Scientist: How does a small helical protein grip a surface where positively charged arginines and lysines lie beside a nonpolar patch? The target is bacterial small ribosomal subunit protein bS18.

Target sequence: MRNAGGAKHCRFTQNPELVKEIDYKNTNFLRKFITERGKILPSRISGNSAKYQRLVSREIRKARTMALLPYCATEY

Starting minibinder: NEEVDRLADELENYLLSRIDSFSSANEIVDAAVEVINSSDSYDIVEELSEALFNVVIEAEALGFADGDIRDARRRIDNLLDYLRRRFQ

Co-folded model of the target and the binder:
Amino acid sequence: MRNAGGAKHCRFTQNPELVKEIDYKNTNFLRKFITERGKILPSRISGNSAKYQRLVSREIRKARTMALLPYCATEY
Amino acid sequence: NEEVDRLADELENYLLSRIDSFSSANEIVDAAVEVINSSDSYDIVEELSEALFNVVIEAEALGFADGDIRDARRRIDNLLDYLRRRFQ
């Protein structure tokens, strides 16, 4: 039986090489973690562990500051 | 850093476990601000602030008002900017 709980079901825990893709310049990857309207997905929906959710959300916000990803009206 | 991650996980879990007790995202920020302000290093401040952002994202998903969410995010950004200058 495979992985039964916690952070072991997070894609970044299972595939640590994906962590390098969490980068503000990598907008195609980051788009996996935002809705069509540009809102950041909550971790319950993304499946990210708390640690990696913090990293993903930080890079998304950095990308928004650099005009690489859009803001949602409700977020600003 | 495992200690920074542990502290951030603790704050995030604390706030999420009580998310129904807050009447606004502003109250969520209030509950965290003293812990963040009392932190000894920018690494801790940054990660605790990220934990707080993620709780506000959850509050938004639970239906907290858009203006409240926007104001809460602005407060967290301002706190980070203020504390960043303190550690330079």

Colleague: It must suit both kinds of chemistry while competing with water. All structures and outcomes here are computed, with no measured affinities behind them.

Scientist: Take binder Val45 to Ala together with Glu60 to Asp. Val45 has no steady target contact, while Glu60 lies against the target's Lys39 in a salt bridge. What happens?

Colleague: The modelled interaction gets much stronger, so both swaps enter the best design so far, on which each mutant builds. Asp60 keeps the bridge and Ala45 still has no steady contact. Binder Glu50 gains a bridge to target Arg58, and binder Asn54 and Arg70 meet target Gln53 and Glu75, respectively. Neither swap can be credited alone.

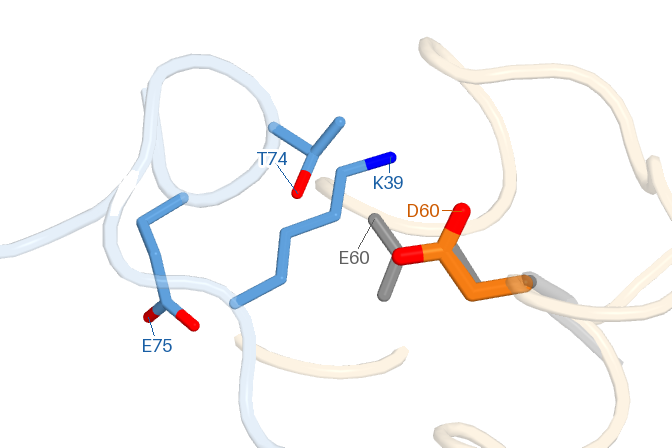
Binder Glu60 to Asp, with the old side chain gray, the new one orange, and target Lys39, Thr74 and Glu75 blue. In every panel, a dashed line is a polar contact in that particular model; only those that persist from model to model count as bonds in the text.

Scientist: What about Asp5 to Gln with Phe53 to Arg? Asp5 bridges to target Lys51 and Arg54; Phe53 rests on target Ile40, Ser57 and Arg61.

Colleague: This mutant is a poorer predicted binder. Gln5 only hydrogen-bonds to target Arg54, and Arg53 puts positive charge beside target Arg61. Lost attraction and added repulsion may both contribute.

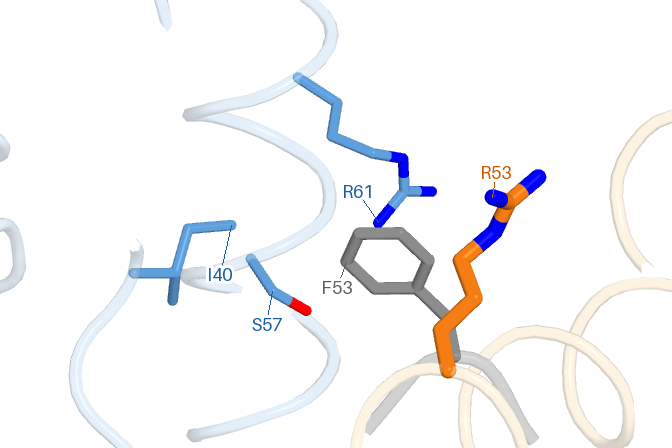
Binder Phe53 to Arg, with target Ile40, Ser57 and Arg61.

Scientist: And Glu50 to Asp? The glutamate touches target Arg54 and forms salt bridges with Arg58 and Arg61.

Colleague: The calculation favors it, and it is kept. Asp50 holds the same partners, while binder Glu46 now lies against target Arg58. Perhaps the shorter acid lets this helix settle closer.

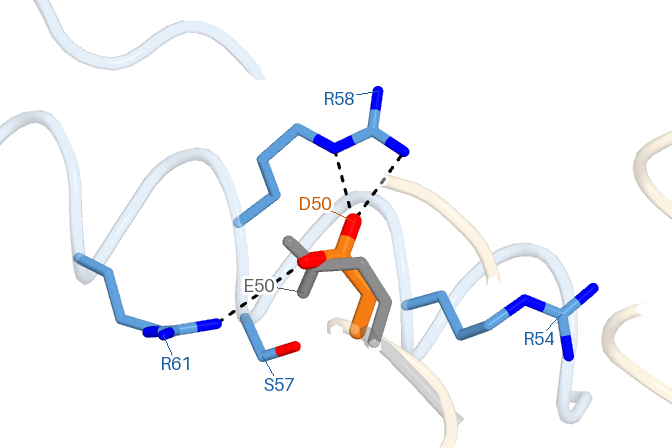
Binder Glu50 to Asp, with target Arg54, Ser57, Arg58 and Arg61.

Scientist: Suppose we combine Glu12 to Trp and Phe53 to Pro. Glu12 pairs with target Arg54, and Phe53 touches target Ile40 and Arg61.

Colleague: That is expected to reduce affinity greatly, and no reliable binding arrangement emerges. Proline may disrupt the binder's third helix, but an acid disappears too.

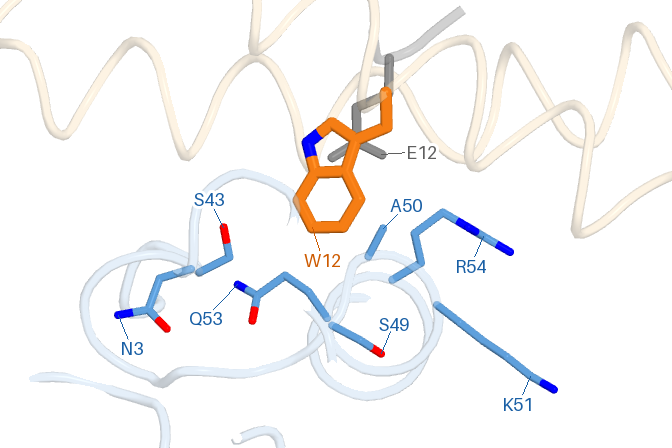
Binder Glu12 to Trp, with target residues including Ala50, Lys51 and Arg54.

Scientist: How does Asp60 to Leu fare? The aspartate bridges to target Lys39 but also sits near the target's negative Glu75.

Colleague: It is strongly disfavored by the calculation, which cannot place the binder with confidence. The attraction to lysine probably matters more than relief from the nearby acid.

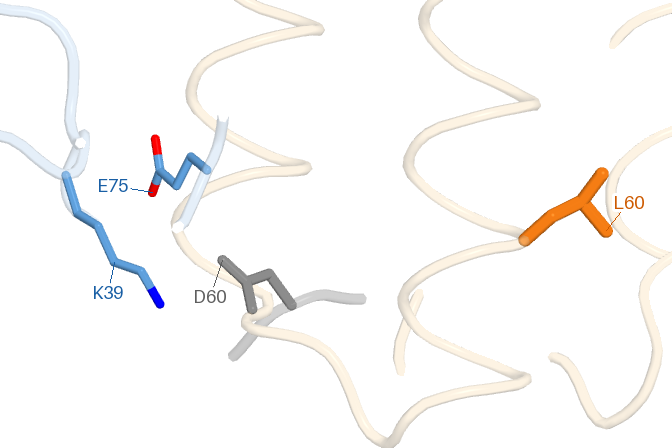
Binder Asp60 to Leu, overlaid on the earlier design's pose, with target Lys39 and Glu75.

Scientist: What of Glu12 to Trp alone, replacing that acidic partner of target Arg54?

Colleague: The modelled interaction gets weaker. Trp12 touches target Ala50, apparently a poor exchange for the salt bridge, although binder Asn54 gains a hydrogen bond to target Gln53. The larger decline when Pro53 accompanies it suggests that proline does additional harm.

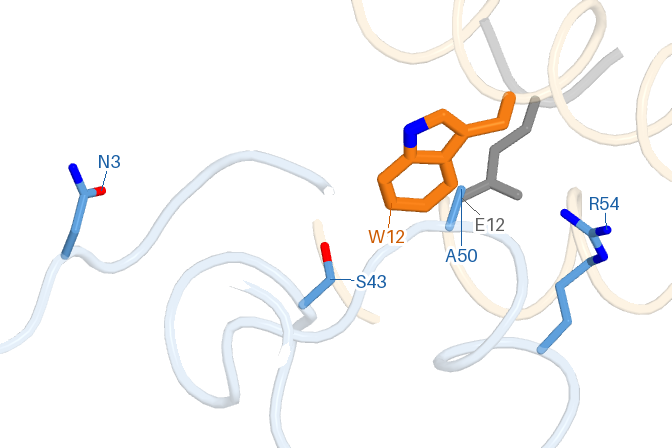
Binder Glu12 to Trp, with target Asn3, Ser43, Ala50 and Arg54.

Scientist: Binder Ile57 sits on the target's nonpolar Ile40 and Pro42. What does Ile57 to Tyr do?

Colleague: Predicted affinity is about unchanged, so isoleucine stays. Tyrosine keeps those contacts, reaches target Ser57 and hydrogen-bonds to target Arg61. Losses elsewhere may offset this: binder Phe53 leaves target Ile40, and binder Glu58 loses its hydrogen bond to target Ser43.

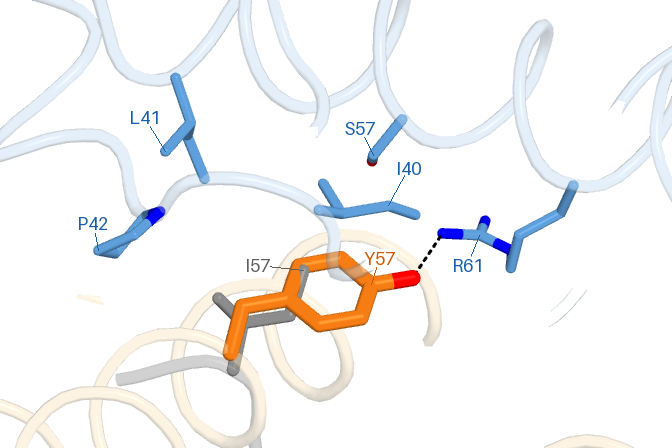
Binder Ile57 to Tyr, with target Ile40, Pro42, Ser57 and Arg61.

Scientist: And Asp77 to Glu, in the binder's fourth helix, where the aspartate pairs with target Arg61?

Colleague: The calculation has no clear preference, and Asp77 remains. Glu77 loses the bridge and merely grazes target Tyr76, so this bridge seems dispensable.

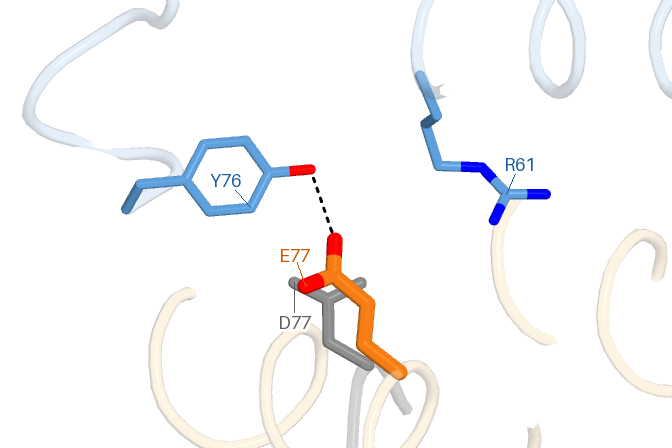
Binder Asp77 to Glu, with target Arg61 and Tyr76.

Scientist: What about Asp50 to Lys? The aspartate lies among target Arg54, Arg58 and Arg61.

Colleague: The mutant is a far poorer predicted binder, with no trustworthy docked structure. Lysine presumably meets repulsion where either acid forms salt bridges.

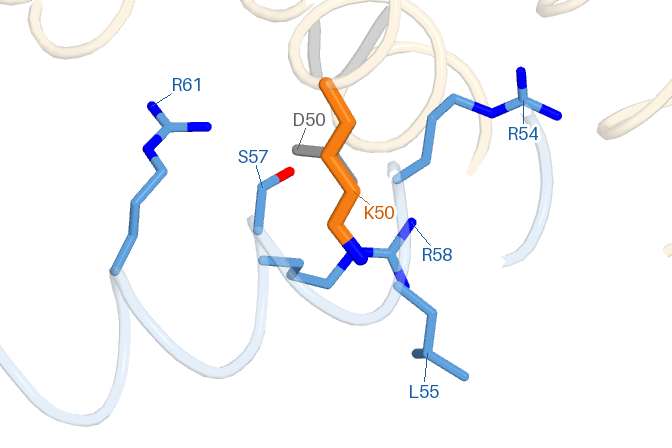
Binder Asp50 to Lys, overlaid on the earlier design's pose, with target Arg54, Arg58 and Arg61.

Scientist: Binder Asn54 touches target Arg54 and hydrogen-bonds to target Ser57. What follows from Asn54 to Ser?

Colleague: It is expected to reduce affinity. Serine only brushes target Gln53, Arg54 and Ser57, and is probably too short to keep the hydrogen bond.

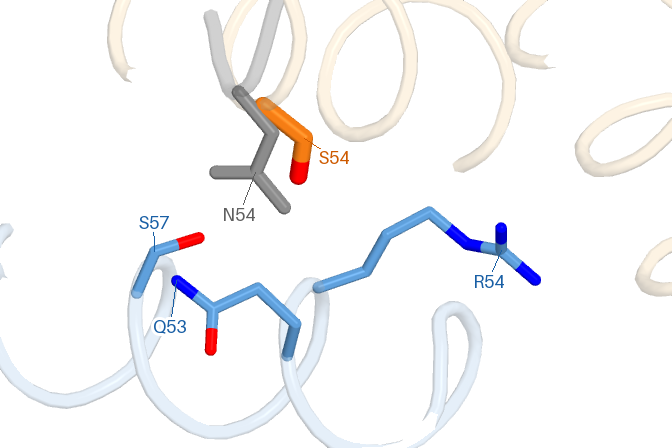
Binder Asn54 to Ser, with target Gln53, Arg54 and Ser57.

Scientist: And Glu46 to Asp? That glutamate lies along target Arg58 in a salt bridge.

Colleague: The modelled interaction gets much weaker. Asp46 scarcely reaches the arginine, binder Glu47 no longer nestles against target Arg54, and binder Asp77 loses its bridge. Unlike position 50, this one seems to need the longer acid.

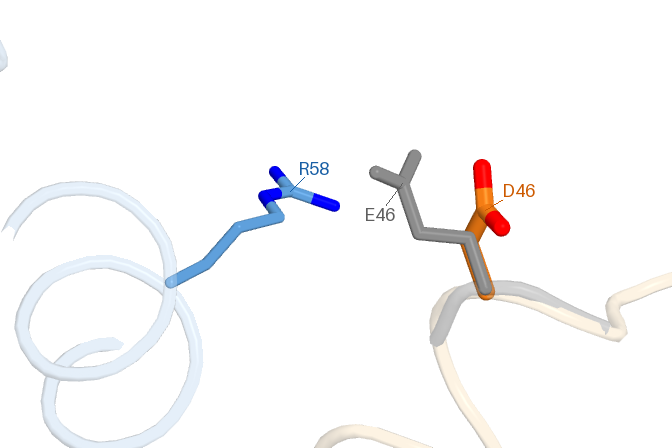
Binder Glu46 to Asp, with target Arg58.

Scientist: How about Leu80 to Glu? The leucine makes only glancing contact with target Arg61.

Colleague: This is a better predicted binder and becomes the best design so far. Glu80 forms a salt bridge with that arginine, plausibly turning mere proximity into useful attraction.

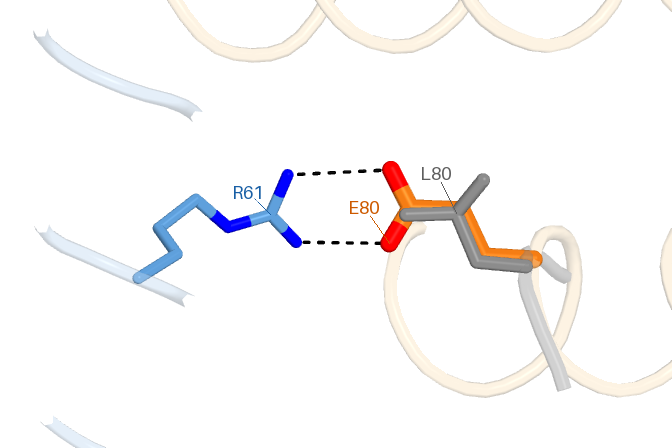
Binder Leu80 to Glu, with target Arg61.

Scientist: Consider Asp5 to Tyr with Asn54 to Phe. Asp5 bridges to target Lys51 and Arg54; Asn54 hydrogen-bonds to target Ser57 and the backbone of target Gln53.

Colleague: The calculation heavily disfavors the pair. Tyr5 leans on target Lys51, and Phe54 on target Ser43 and Gln53. The rings apparently cannot make up for the lost polar bonds, though each swap's share is unknown.

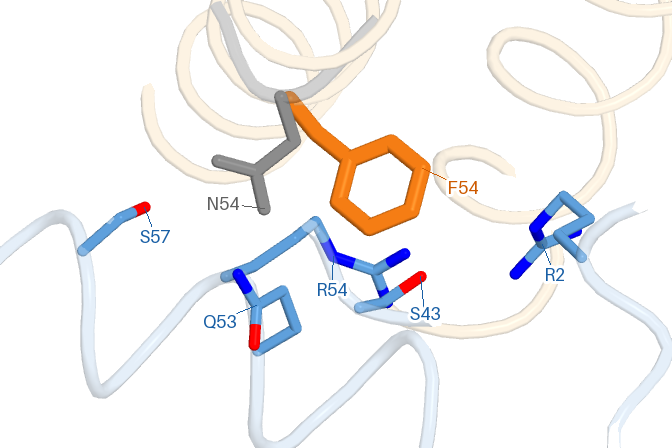
Binder Asn54 to Phe, with target Ser43, Gln53, Arg54 and Ser57.

Scientist: What does Glu58 to Lys do? The glutamate touches target Pro42 and hydrogen-bonds to the backbone of target Ser43.

Colleague: A large drop in affinity is expected, and the binder's placement becomes uncertain. Lysine cannot accept that hydrogen bond and may be repelled by the target's nearby Arg44.

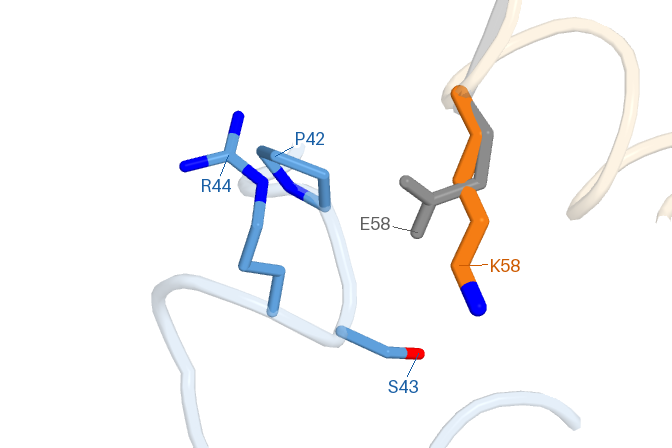
Binder Glu58 to Lys, overlaid on the earlier design's pose, with target Pro42, Ser43 and Arg44.

Scientist: And Ala8 to Trp with Asp60 to Trp? Ala8 sits against target Arg54, and Asp60 pairs with target Lys39.

Colleague: Together they give a much poorer predicted binder, without a dependable model of the complex. Crowding at position 8 is possible, and losing the acid at 60 fits the leucine result.

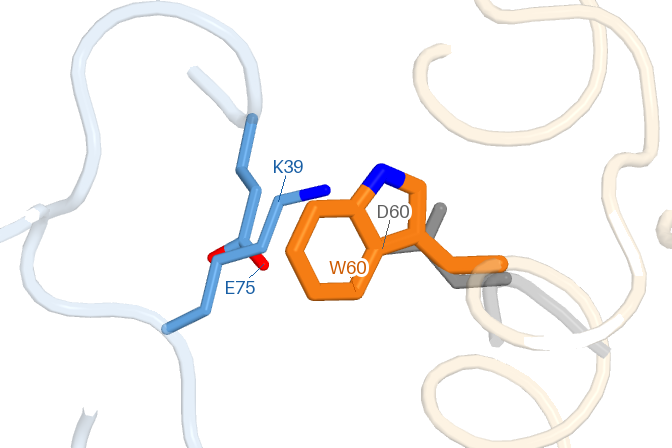
Binder Asp60 to Trp, overlaid on the earlier design's pose, with target Lys39 and Glu75.

Scientist: What about Asn54 to Asp, given the asparagine's hydrogen bonds to target Gln53 and Ser57?

Colleague: The modelled interaction is about as strong, so asparagine stays. Asp54 still bonds to target Ser57 and now bonds to the backbone of target Arg54. A polar group of this size seems sufficient, charged or not.

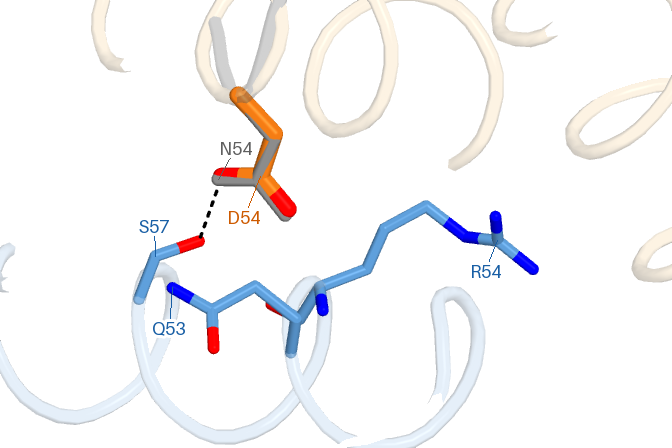
Binder Asn54 to Asp, with target Gln53, Arg54 and Ser57.

Scientist: Take Glu12 to Arg with Phe53 to Gln. Glu12 bridges to target Arg54, while Phe53 covers target Ile40, Ser57 and Arg61.

Colleague: They are expected to reduce affinity sharply. Arg12 touches target Ala50, Gln53 retains only target Arg61, and binder Arg70 loses its contacts. Charge reversal and lost nonpolar packing could both be responsible.

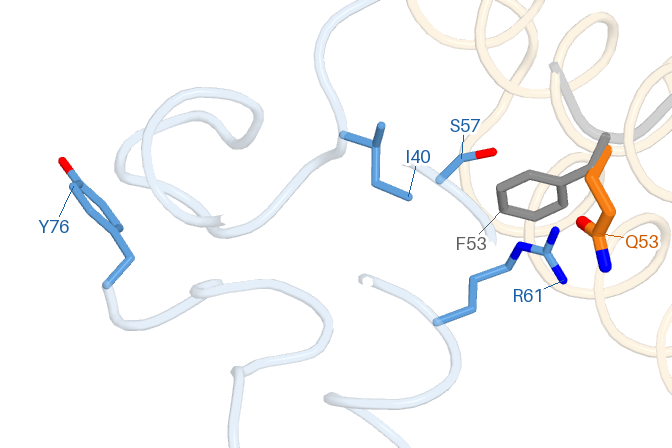
Binder Phe53 to Gln, with target Ile40, Ser57, Arg61 and Tyr76.

Scientist: And Arg70 to Lys? The arginine hydrogen-bonds to the backbone of target Thr74 and rests against target Glu75.

Colleague: Predicted binding hardly changes, and Arg70 is retained. Lys70 touches target Thr74 without the hydrogen bond, suggesting a tolerant position. Binder Glu46 also loses its bridge to target Arg58; the contacts don't explain why that costs so little here.

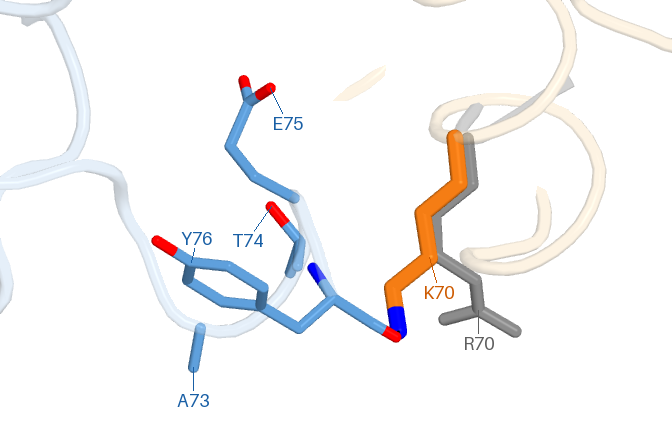
Binder Arg70 to Lys, with target Ala73, Thr74, Glu75 and Tyr76.

Scientist: Which design comes out best overall?

Colleague: The one carrying Val45 to Ala, Glu50 to Asp, Glu60 to Asp and Leu80 to Glu, a far better predicted binder than the start, with a confidently modelled interface.

Its sequence: NEEVDRLADELENYLLSRIDSFSSANEIVDAAVEVINSSDSYDIAEELSDALFNVVIEADALGFADGDIRDARRRIDNLEDYLRRRFQ

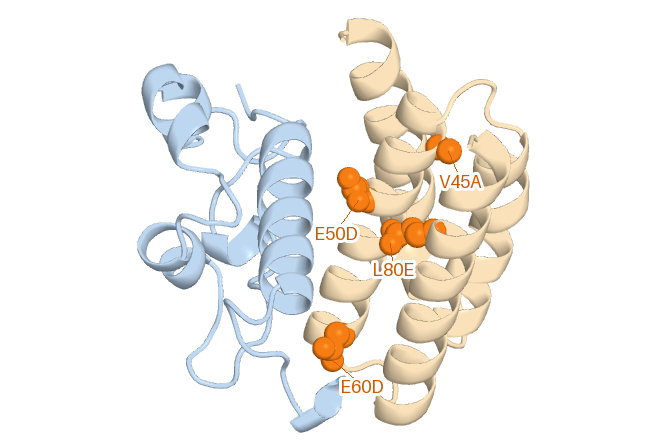
The final complex, with the target pale blue, the binder pale orange and side chains that differ from the start as orange spheres.

Scientist: So what does this target want from a binder?

Colleague: The predictions favor acids with suitable reach. Binder Asp5, Asp9, Glu12 and Glu47 surround target Arg54. The long Glu46 and short Asp50 meet target Arg58, Asp50 and Glu80 engage target Arg61, and Asp60 pairs with target Lys39.

They also favor large, mostly nonpolar side chains at binder 53 and 57 over the target's Ile40 and Pro42 patch, asparagine or aspartate at binder 54 for target Ser57, and Glu58 against the backbone of target Ser43. Binder 70 and 77 tolerate conservative swaps. The calculations argue against positive charge at binder 50 or 58, hydrophobic replacements for the acids at 12 or 60, shorter side chains at 46 or 54, and proline within the third helix.